# Mutating a nanobody against ClpS

The target was the ATP-dependent Clp protease adapter protein ClpS from Phycisphaerales.

Target sequence: MVTAAPRSKTDTRNRTKQPRLWHVILLDDDHHTYEYVIEMMMLVFAHSIERGFEIAETVDSEGRAICLTTHLELAELKREQMTSLGPDPRMEESAGPMTVLLEPADDGDDA

Starting nanobody, numbered sequentially along the chain: QVQLVESGGGLVQPGRSLRLSCAASGYIIKDSLIAWYRQAPGKQRELVASIFPSGYANYADSVKGRFTISRDNGKNTVYLQMNSLKPEDTAVYYCNVVAKDYWGQGTQVTVSS

Predicted structure:
Amino acid sequence: MVTAAPRSKTDTRNRTKQPRLWHVILLDDDHHTYEYVIEMMMLVFAHSIERGFEIAETVDSEGRAICLTTHLELAELKREQMTSLGPDPRMEESAGPMTVLLEPADDGDDA
Amino acid sequence: QVQLVESGGGLVQPGRSLRLSCAASGYIIKDSLIAWYRQAPGKQRELVASIFPSGYANYADSVKGRFTISRDNGKNTVYLQMNSLKPEDTAVYYCNVVAKDYWGQGTQVTVSS
């Protein structure tokens, strides 16, 4: 039997000011390879190799990329899972994980 | 259908060892990142260990040197060897196929005298 992700509490929704959706964002650094990013996209998100390559290109060219946009509880889980991958074994200077941010997705400004 | 079945939990005294198993059926795990999580009563779930398809493994600081994650792809199974168990290791342990968000039902580990 496949069970759902670890429980989220419906009670956490009372009167909160938190955004409903959050971006999971991967930041560029000089200590991780393209291959590491592509592998992360496939192993953590089940993205296709083509989508993983697109994300790696965006990280490299723009300094950051959105990996997933979702509710806070899953976004936090994905951030934890991404950082658990640790350093890139292909690079001697890699000492730890890449940096992952969570940013609000649905709080647009009134113009 | 996909099932992950954890086993090997139990009641043990501090300092003893247990080996947990996570057997997958309906899904071949050899190319998957597999993780063990644990959740103690009143606490948030925490990542304990993960293992890459290659066999490379990562561990939470609280278990490094005591726990070992391994895989046997021929049996479609992942293991967690837990040595030098402490009362703070008491929790329900879950295995997880990370990319697919498949979870087992968990196995209880209780460490007490």
């Amino acid at each position: 039997m496949v069970t759902a992700a670890p429980r989220s509490k419906t009670d956490t929704r009372n009167r909160t000011k938190q955004p409903r959706l959050w971006h999971v964002i991967l930041l560029d650094d000089d200590h991780h390879t393209y291959e590491y990013v592509i592998e992360m996209m496939m192993l953590v998100f089940a993205h296709s190799i083509e989508r993983g390559f697109e994300i790696a290109e965006t990280v490299d060219s723009e300094g950051r990329a959105i990996c997933l946009t979702t509710h806070l509880e899953l976004a936090e889980l994905k951030r934890e899972q991404m950082t658990s991958l640790g350093p890139d074994p292909r690079m001697e200077e890699s000492a730890g994980p890449m940096t992952v941010l969570l940013e609000p997705a649905d709080d647009g400004d009134d113009a | 259908q996909v099932q992950l079945v954890e086993s090997g939990g139990g009641l043990v005294q501090p300092g003893r060892s247990l080996r947990l198993s996570c057997a997958a059926s309906g899904y071949i795990i050899k190319d998957s990142l597999i993780a063990w999580y644990r959740q103690a009563p009143g606490k948030q779930r925490e990542l304990v260990a993960s293992i890459f398809p290659s066999g490379y493994a990562n561990y939470a600081d609280s278990v490094k040197g005591r726990f070992t994650i391994s895989r046997d792809n021929g049996k479609n199974t992942v293991y967690l060897q837990m040595n030098s168990l402490k009362p703070e290791d008491t929790a329900v342990y879950y295995c997880n196929v990370v990319a697919k968000d498949y979870w087992g039902q968990g196995t209880q580990v209780t460490v007490s005298s």

All structures and binding effects here are computed estimates, and only experiments could confirm them.

## Trial 1: L33→N

Binder L33, in CDR1, lay against L43 and L85 in the target's helices. With L33→N, predicted binding was far weaker than that of the running best, the starting design. No reliable pose emerged. A polar amide was probably a poor partner for two leucines.

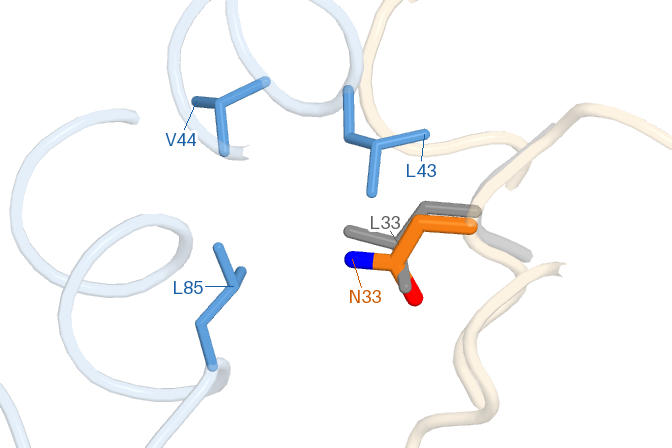
L33→N is shown near target L43, V44 and L85, with the old side chain gray, the new one orange and target residues blue. These views use one predicted model apiece and draw its polar contacts as dashes; the text goes by what most predictions agree on, which may be fewer bonds.

## Trial 2: S50→Y + P53→L

In the binder's CDR2, S50 grazed target S84, and P53 rested on target L43. What this pair did was sharply reduce predicted binding. The variant could not be placed with confidence. Tyrosine may have crowded the interface, or losing proline may have loosened the loop.

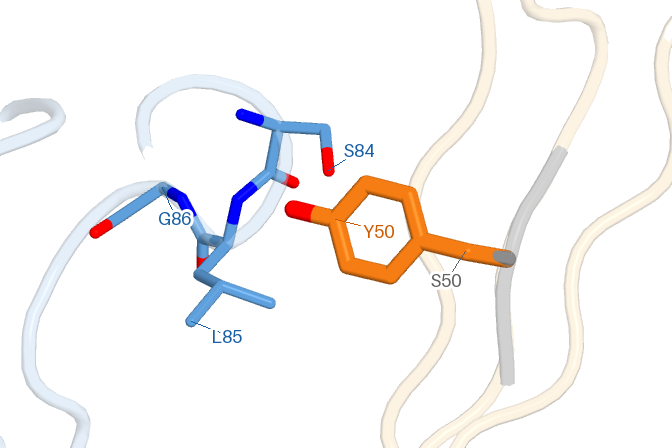
S50→Y is overlaid on the earlier pose near target S84, L85 and G86.

## Trial 3: N58→K

Binder N58, also in CDR2, hydrogen-bonded to the backbone of target S84 and L85. N58→K greatly improved predicted affinity and became the running best. Lysine gave up those bonds and lay against the same residues, while binder F52 lost contact with target E39. The long hydrocarbon portion of lysine may have covered this patch well.

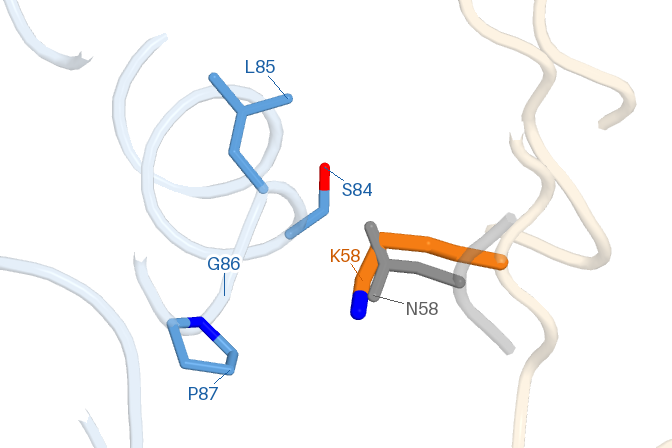
N58→K is shown with target S84, L85, G86 and P87.

## Trial 4: I34→V + K100→Q

Binder I34, in CDR1, had no lasting target contact, and K100, in CDR3, only brushed A46 in a target loop. Against the running best, the variant's computed binding was judged better, and both mutations were kept alongside K58. V34 stayed clear of the target and Q100 still only brushed A46, so the contacts did not explain the gain.

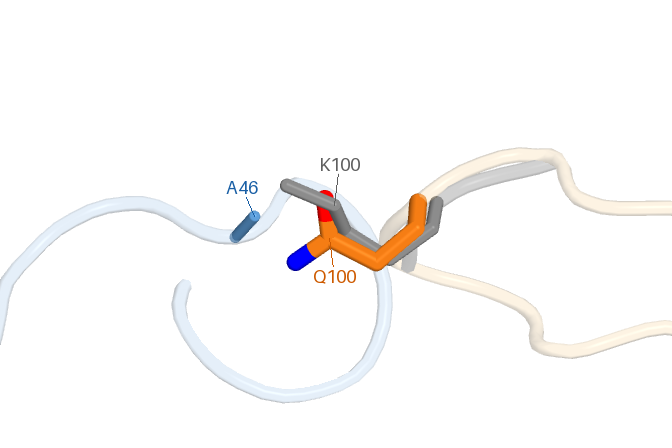
K100→Q is shown beside target A46.

## Trial 5: L33→I + Q100→W

In the running best, binder L33 contacted target L43, and Q100 lay at the fringe near target A46. Of the two designs, the variant was predicted to bind far more weakly. It had no dependable pose. Either isoleucine's different branching or tryptophan's bulk could have been responsible.

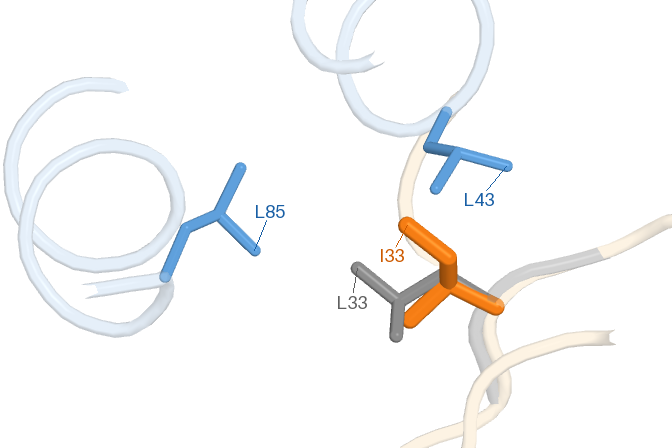
L33→I is overlaid on the earlier pose near target L43 and L85.

## Trial 6: A99→V

Binder A99, in CDR3, formed a backbone-to-backbone hydrogen bond with target L43 and nestled against that residue and target A46. For A99→V, the model expected binding to fall steeply. No convincing complex formed. With the backbones so close, there was probably little room beyond alanine's methyl group.

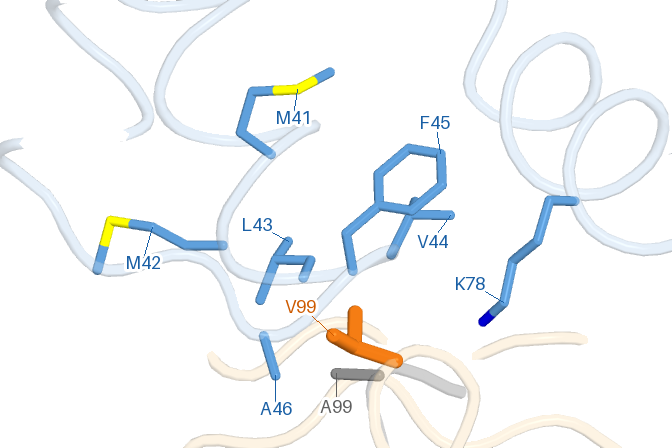
A99→V is overlaid on the earlier pose among target M41 through A46 and K78.

## Trial 7: K58→S + V98→A

Binder K58 lay along target S84 and L85. In CDR3, V98 contacted target V44 and Q81, and its backbone hydrogen-bonded to target K78. The double mutant's predicted binding was far weaker than that of the running best.

S58 hydrogen-bonded to the backbone of target S84, and A98 retained only the bond to target K78. The pose moved: binder L47 met target E80 and binder W103 met target L77, but binder L33 left target L43. Shortening both side chains probably removed packing that these new contacts could not replace.

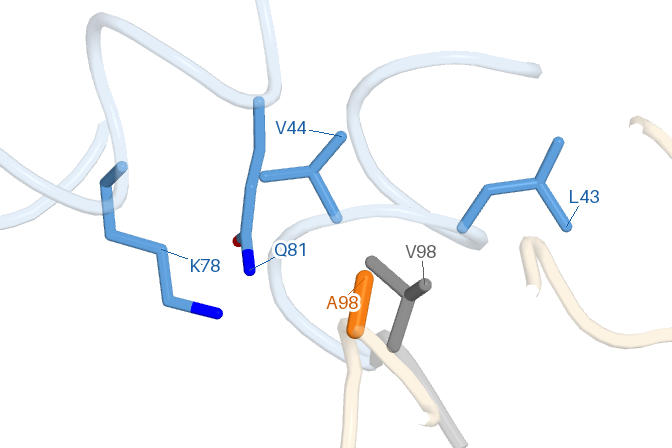
V98→A is shown with target L43, V44, K78 and Q81.

## Trial 8: L33→I

This mutation changed only binder L33, which rested on target L43. Its effect was to cut predicted binding severely. Again no reliable pose was found, so isoleucine was enough to do this without the tryptophan of trial 5. Leucine and isoleucine are equal in size and both hydrophobic, which suggested that shape mattered here.

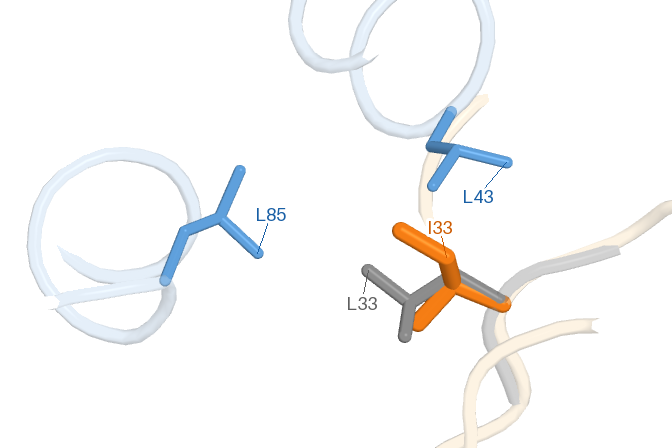
L33→I is overlaid on the earlier pose beside target L43 and L85.

## Trial 9: L33→G + D101→L

Binder L33 sat against target L43, while D101, in CDR3, lightly touched the helical target residues L74 and L77. The pair greatly weakened predicted affinity. The complex could not be modelled with confidence. Glycine leaves no side chain to meet target L43, a plausible cause, though the effect of L101 was not isolated.

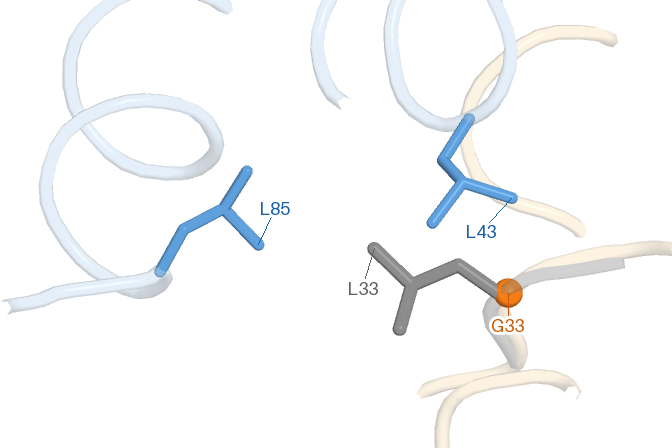
L33→G is overlaid on the earlier pose near target L43 and L85.

## Trial 10: P53→L + A99→I

Binder P53 and A99 both contacted target L43, with A99 also bonding to its backbone and touching target A46. Compared with the running best, the variant's computed binding was judged far worse. Its placement was uncertain. Isoleucine probably crowded position 99 as valine had, leaving the cost of replacing proline unknown.

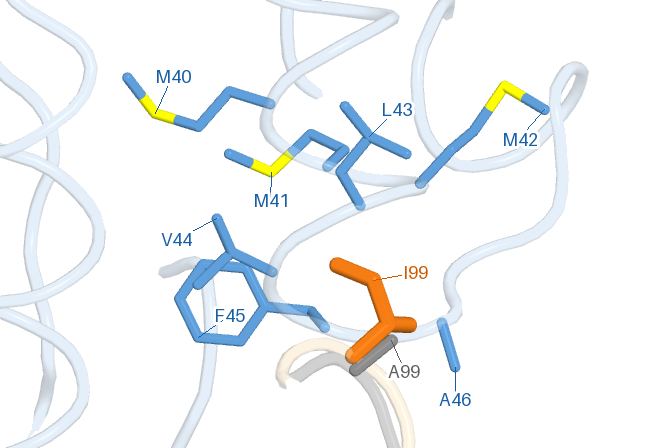
A99→I is overlaid on the earlier pose among target M40 through A46.

## Trial 11: A99→W

Here the largest side chain replaced binder A99, which fitted against target L43 and A46. The variant was predicted to bind far more weakly than the running best. No trustworthy pose resulted. Unlike valine and isoleucine, tryptophan does not branch at its first side-chain carbon, so size seemed the shared problem.

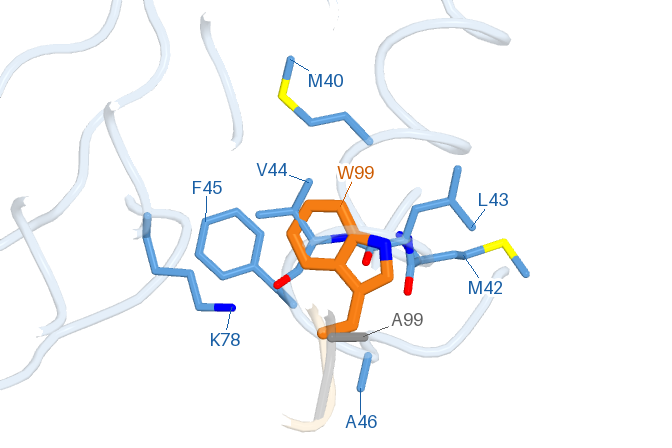
A99→W is overlaid on the earlier pose near target M40, M42 through A46 and K78.

## Trial 12: P53→Y + N96→S

Binder P53 leaned on target L43, and N96, at the base of CDR3, hydrogen-bonded to target Q81. For this pair, the model expected binding to drop sharply. It found no secure pose. Serine may have been too short to reach target Q81, or tyrosine too large for proline's place.

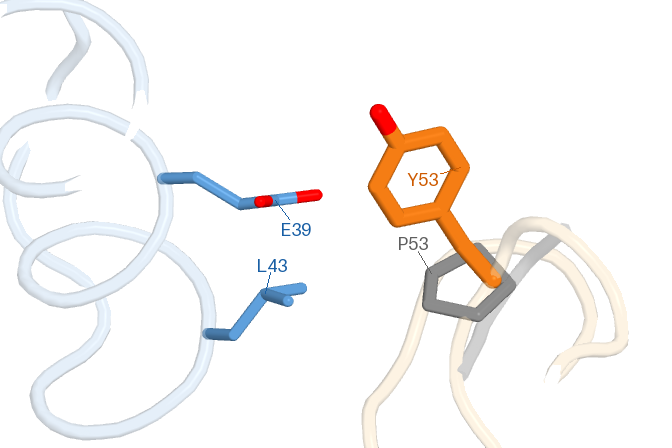
P53→Y is overlaid on the earlier pose near target E39 and L43.

## Trial 13: F52→Y + K58→N

Binder F52, in CDR2, contacted target L43 and L85, and K58 lay against target S84 and L85. This variant's predicted binding was stronger than that of the running best, which it replaced, keeping V34 and Q100.

The pose shifted. Y52 held both target leucines and also reached target E39, while the restored N58 only skimmed target S84 and L85. Tyrosine's ring and hydroxyl may have suited a hydrophobic patch with a charged edge, but neither mutation was tested alone in this background. Lysine's earlier advantage seemed to depend on its surroundings.

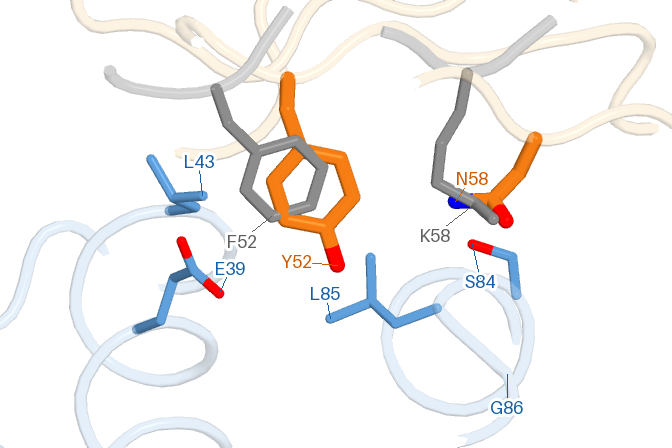
F52→Y + K58→N is shown with target E39, L43, S84, L85 and G86.

## Trial 14: L33→F

In the new running best, binder L33 still rested on target L43. What L33→F did was reduce predicted binding by a large margin. Phenylalanine touched both target L43 and L85, so a simple loss of contact did not explain the result. Its rigid ring may have fitted less comfortably than leucine.

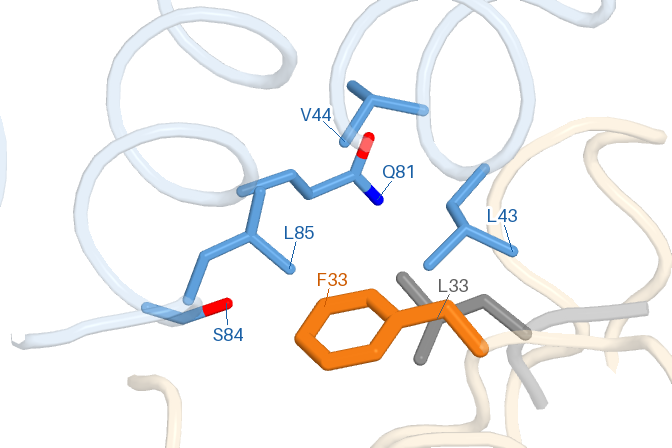
L33→F is shown with target L43, V44, Q81, S84 and L85.

## Trial 15: D31→F + Y52→E

Binder D31, in CDR1, grazed target L43, while Y52 spanned target E39, L43 and L85. These mutations greatly lowered predicted affinity. No credible pose remained. Glutamate removed the ring from the leucines and probably put a negative charge near target E39, although F31 may also have contributed.

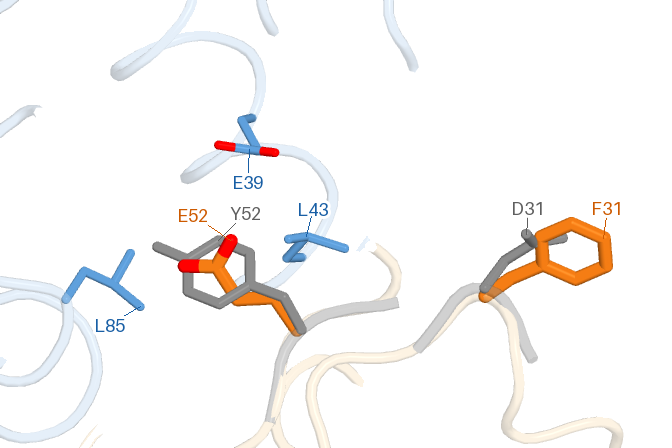
D31→F + Y52→E is overlaid on the earlier pose near target E39, L43 and L85.

## Trial 16: N96→L + A99→V

Binder N96 hydrogen-bonded to target Q81, and A99 bonded to the backbone of target L43 and touched target A46. Measured against the running best in the model, binding was judged far worse. The variant had no well-defined pose. Leucine's side chain cannot hydrogen-bond, but A99→V had already been damaging alone and could account for the result.

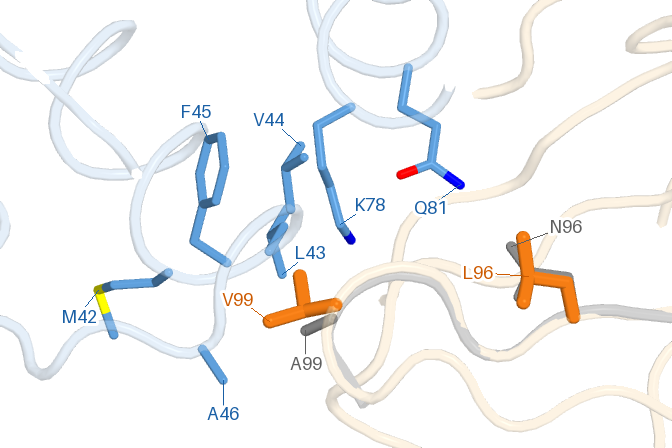
N96→L + A99→V is overlaid on the earlier pose near target M42 through A46, K78 and Q81.

## Trial 17: L33→V + D101→V

Binder L33 contacted target L43, and D101 brushed target L74 and L77. Next to the running best, the variant was expected to bind far more weakly. Its position on the target was unresolved. Valine, shorter than leucine and branched like isoleucine, probably fitted position 33 poorly; the role of V101 remained unclear.

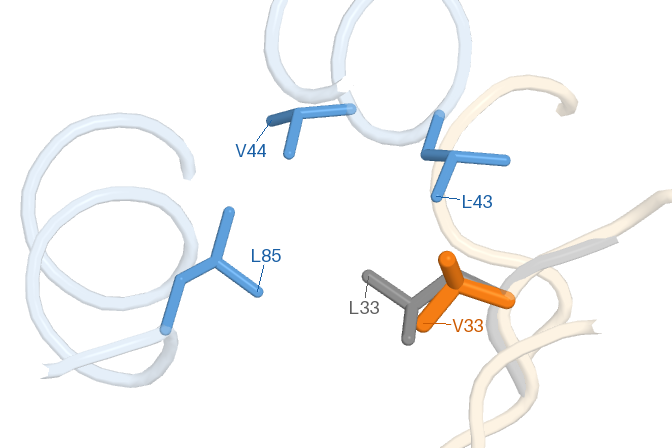
L33→V is overlaid on the earlier pose near target L43, V44 and L85.

## Trial 18: N58→T + Y102→W

Binder N58 lightly touched target S84 and L85, and Y102, in CDR3, had no persistent target contact. For this pair, the model expected binding to fall, and the running best stood. Neither new residue held a stable contact with the target. The faint touch lost at position 58 offered little explanation.

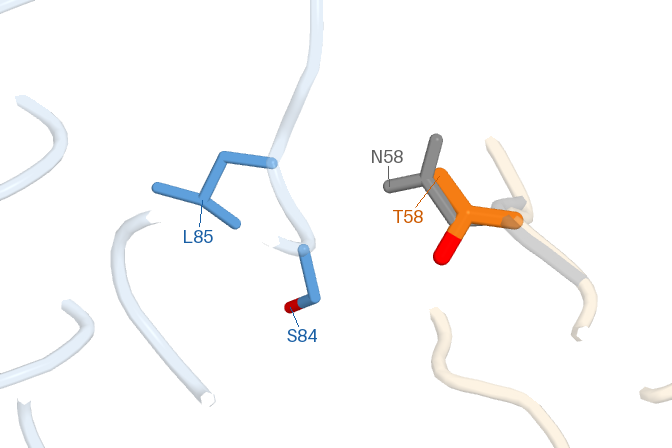
N58→T is shown with target S84 and L85.

## The overall best design

The best design came from trial 13. It carried I34→V + F52→Y + K100→Q, with position 58 back at its original asparagine. Its modelled interface was confident, and its predicted binding was far stronger than that of the starting design.

Final sequence: QVQLVESGGGLVQPGRSLRLSCAASGYIIKDSLVAWYRQAPGKQRELVASIYPSGYANYADSVKGRFTISRDNGKNTVYLQMNSLKPEDTAVYYCNVVAQDYWGQGTQVTVSS

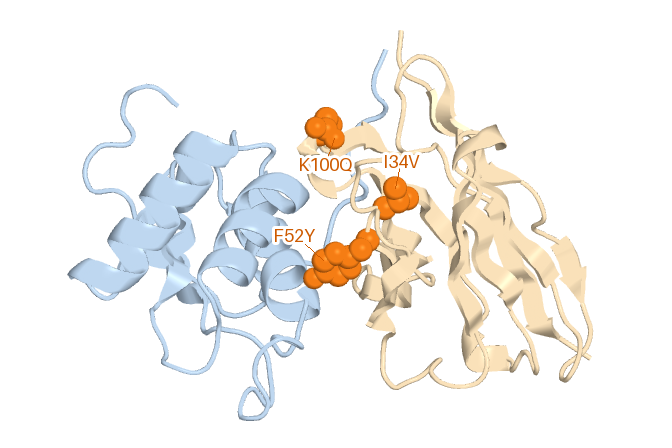
The whole final complex is shown with the target pale blue, the binder pale orange and side chains that differ from the start as orange spheres.

## What this target wants from a binder

The predictions favored a close fit around target L43, which met binder L33, Y52, P53 and A99. Position 33 called for leucine, and position 99 for a small alanine beside the backbone hydrogen bond. Position 52 was best served by an aromatic ring reaching target E39, L43 and L85. Proline remained the safest choice at 53, although it was replaced only in double mutants.

A second group of contacts centered on target Q81. Binder Y37, in the framework, and N96 hydrogen-bonded to it, and Y37 also lay against target L77. Binder V98 fitted against target V44 and Q81 while its backbone bonded to target K78. The modelled interface supported keeping these polar partners and the compact hydrophobic valine, though none was tested alone. Position 58 could take lysine or asparagine depending on context, and V34 with Q100 helped without an evident contact.

The predictions argued against polar, differently branched or aromatic replacements for leucine 33, against enlarging position 99 and, less firmly, against an acid at 52. Extra hydrophobic bulk was no substitute for a side chain of the shape the site could accept.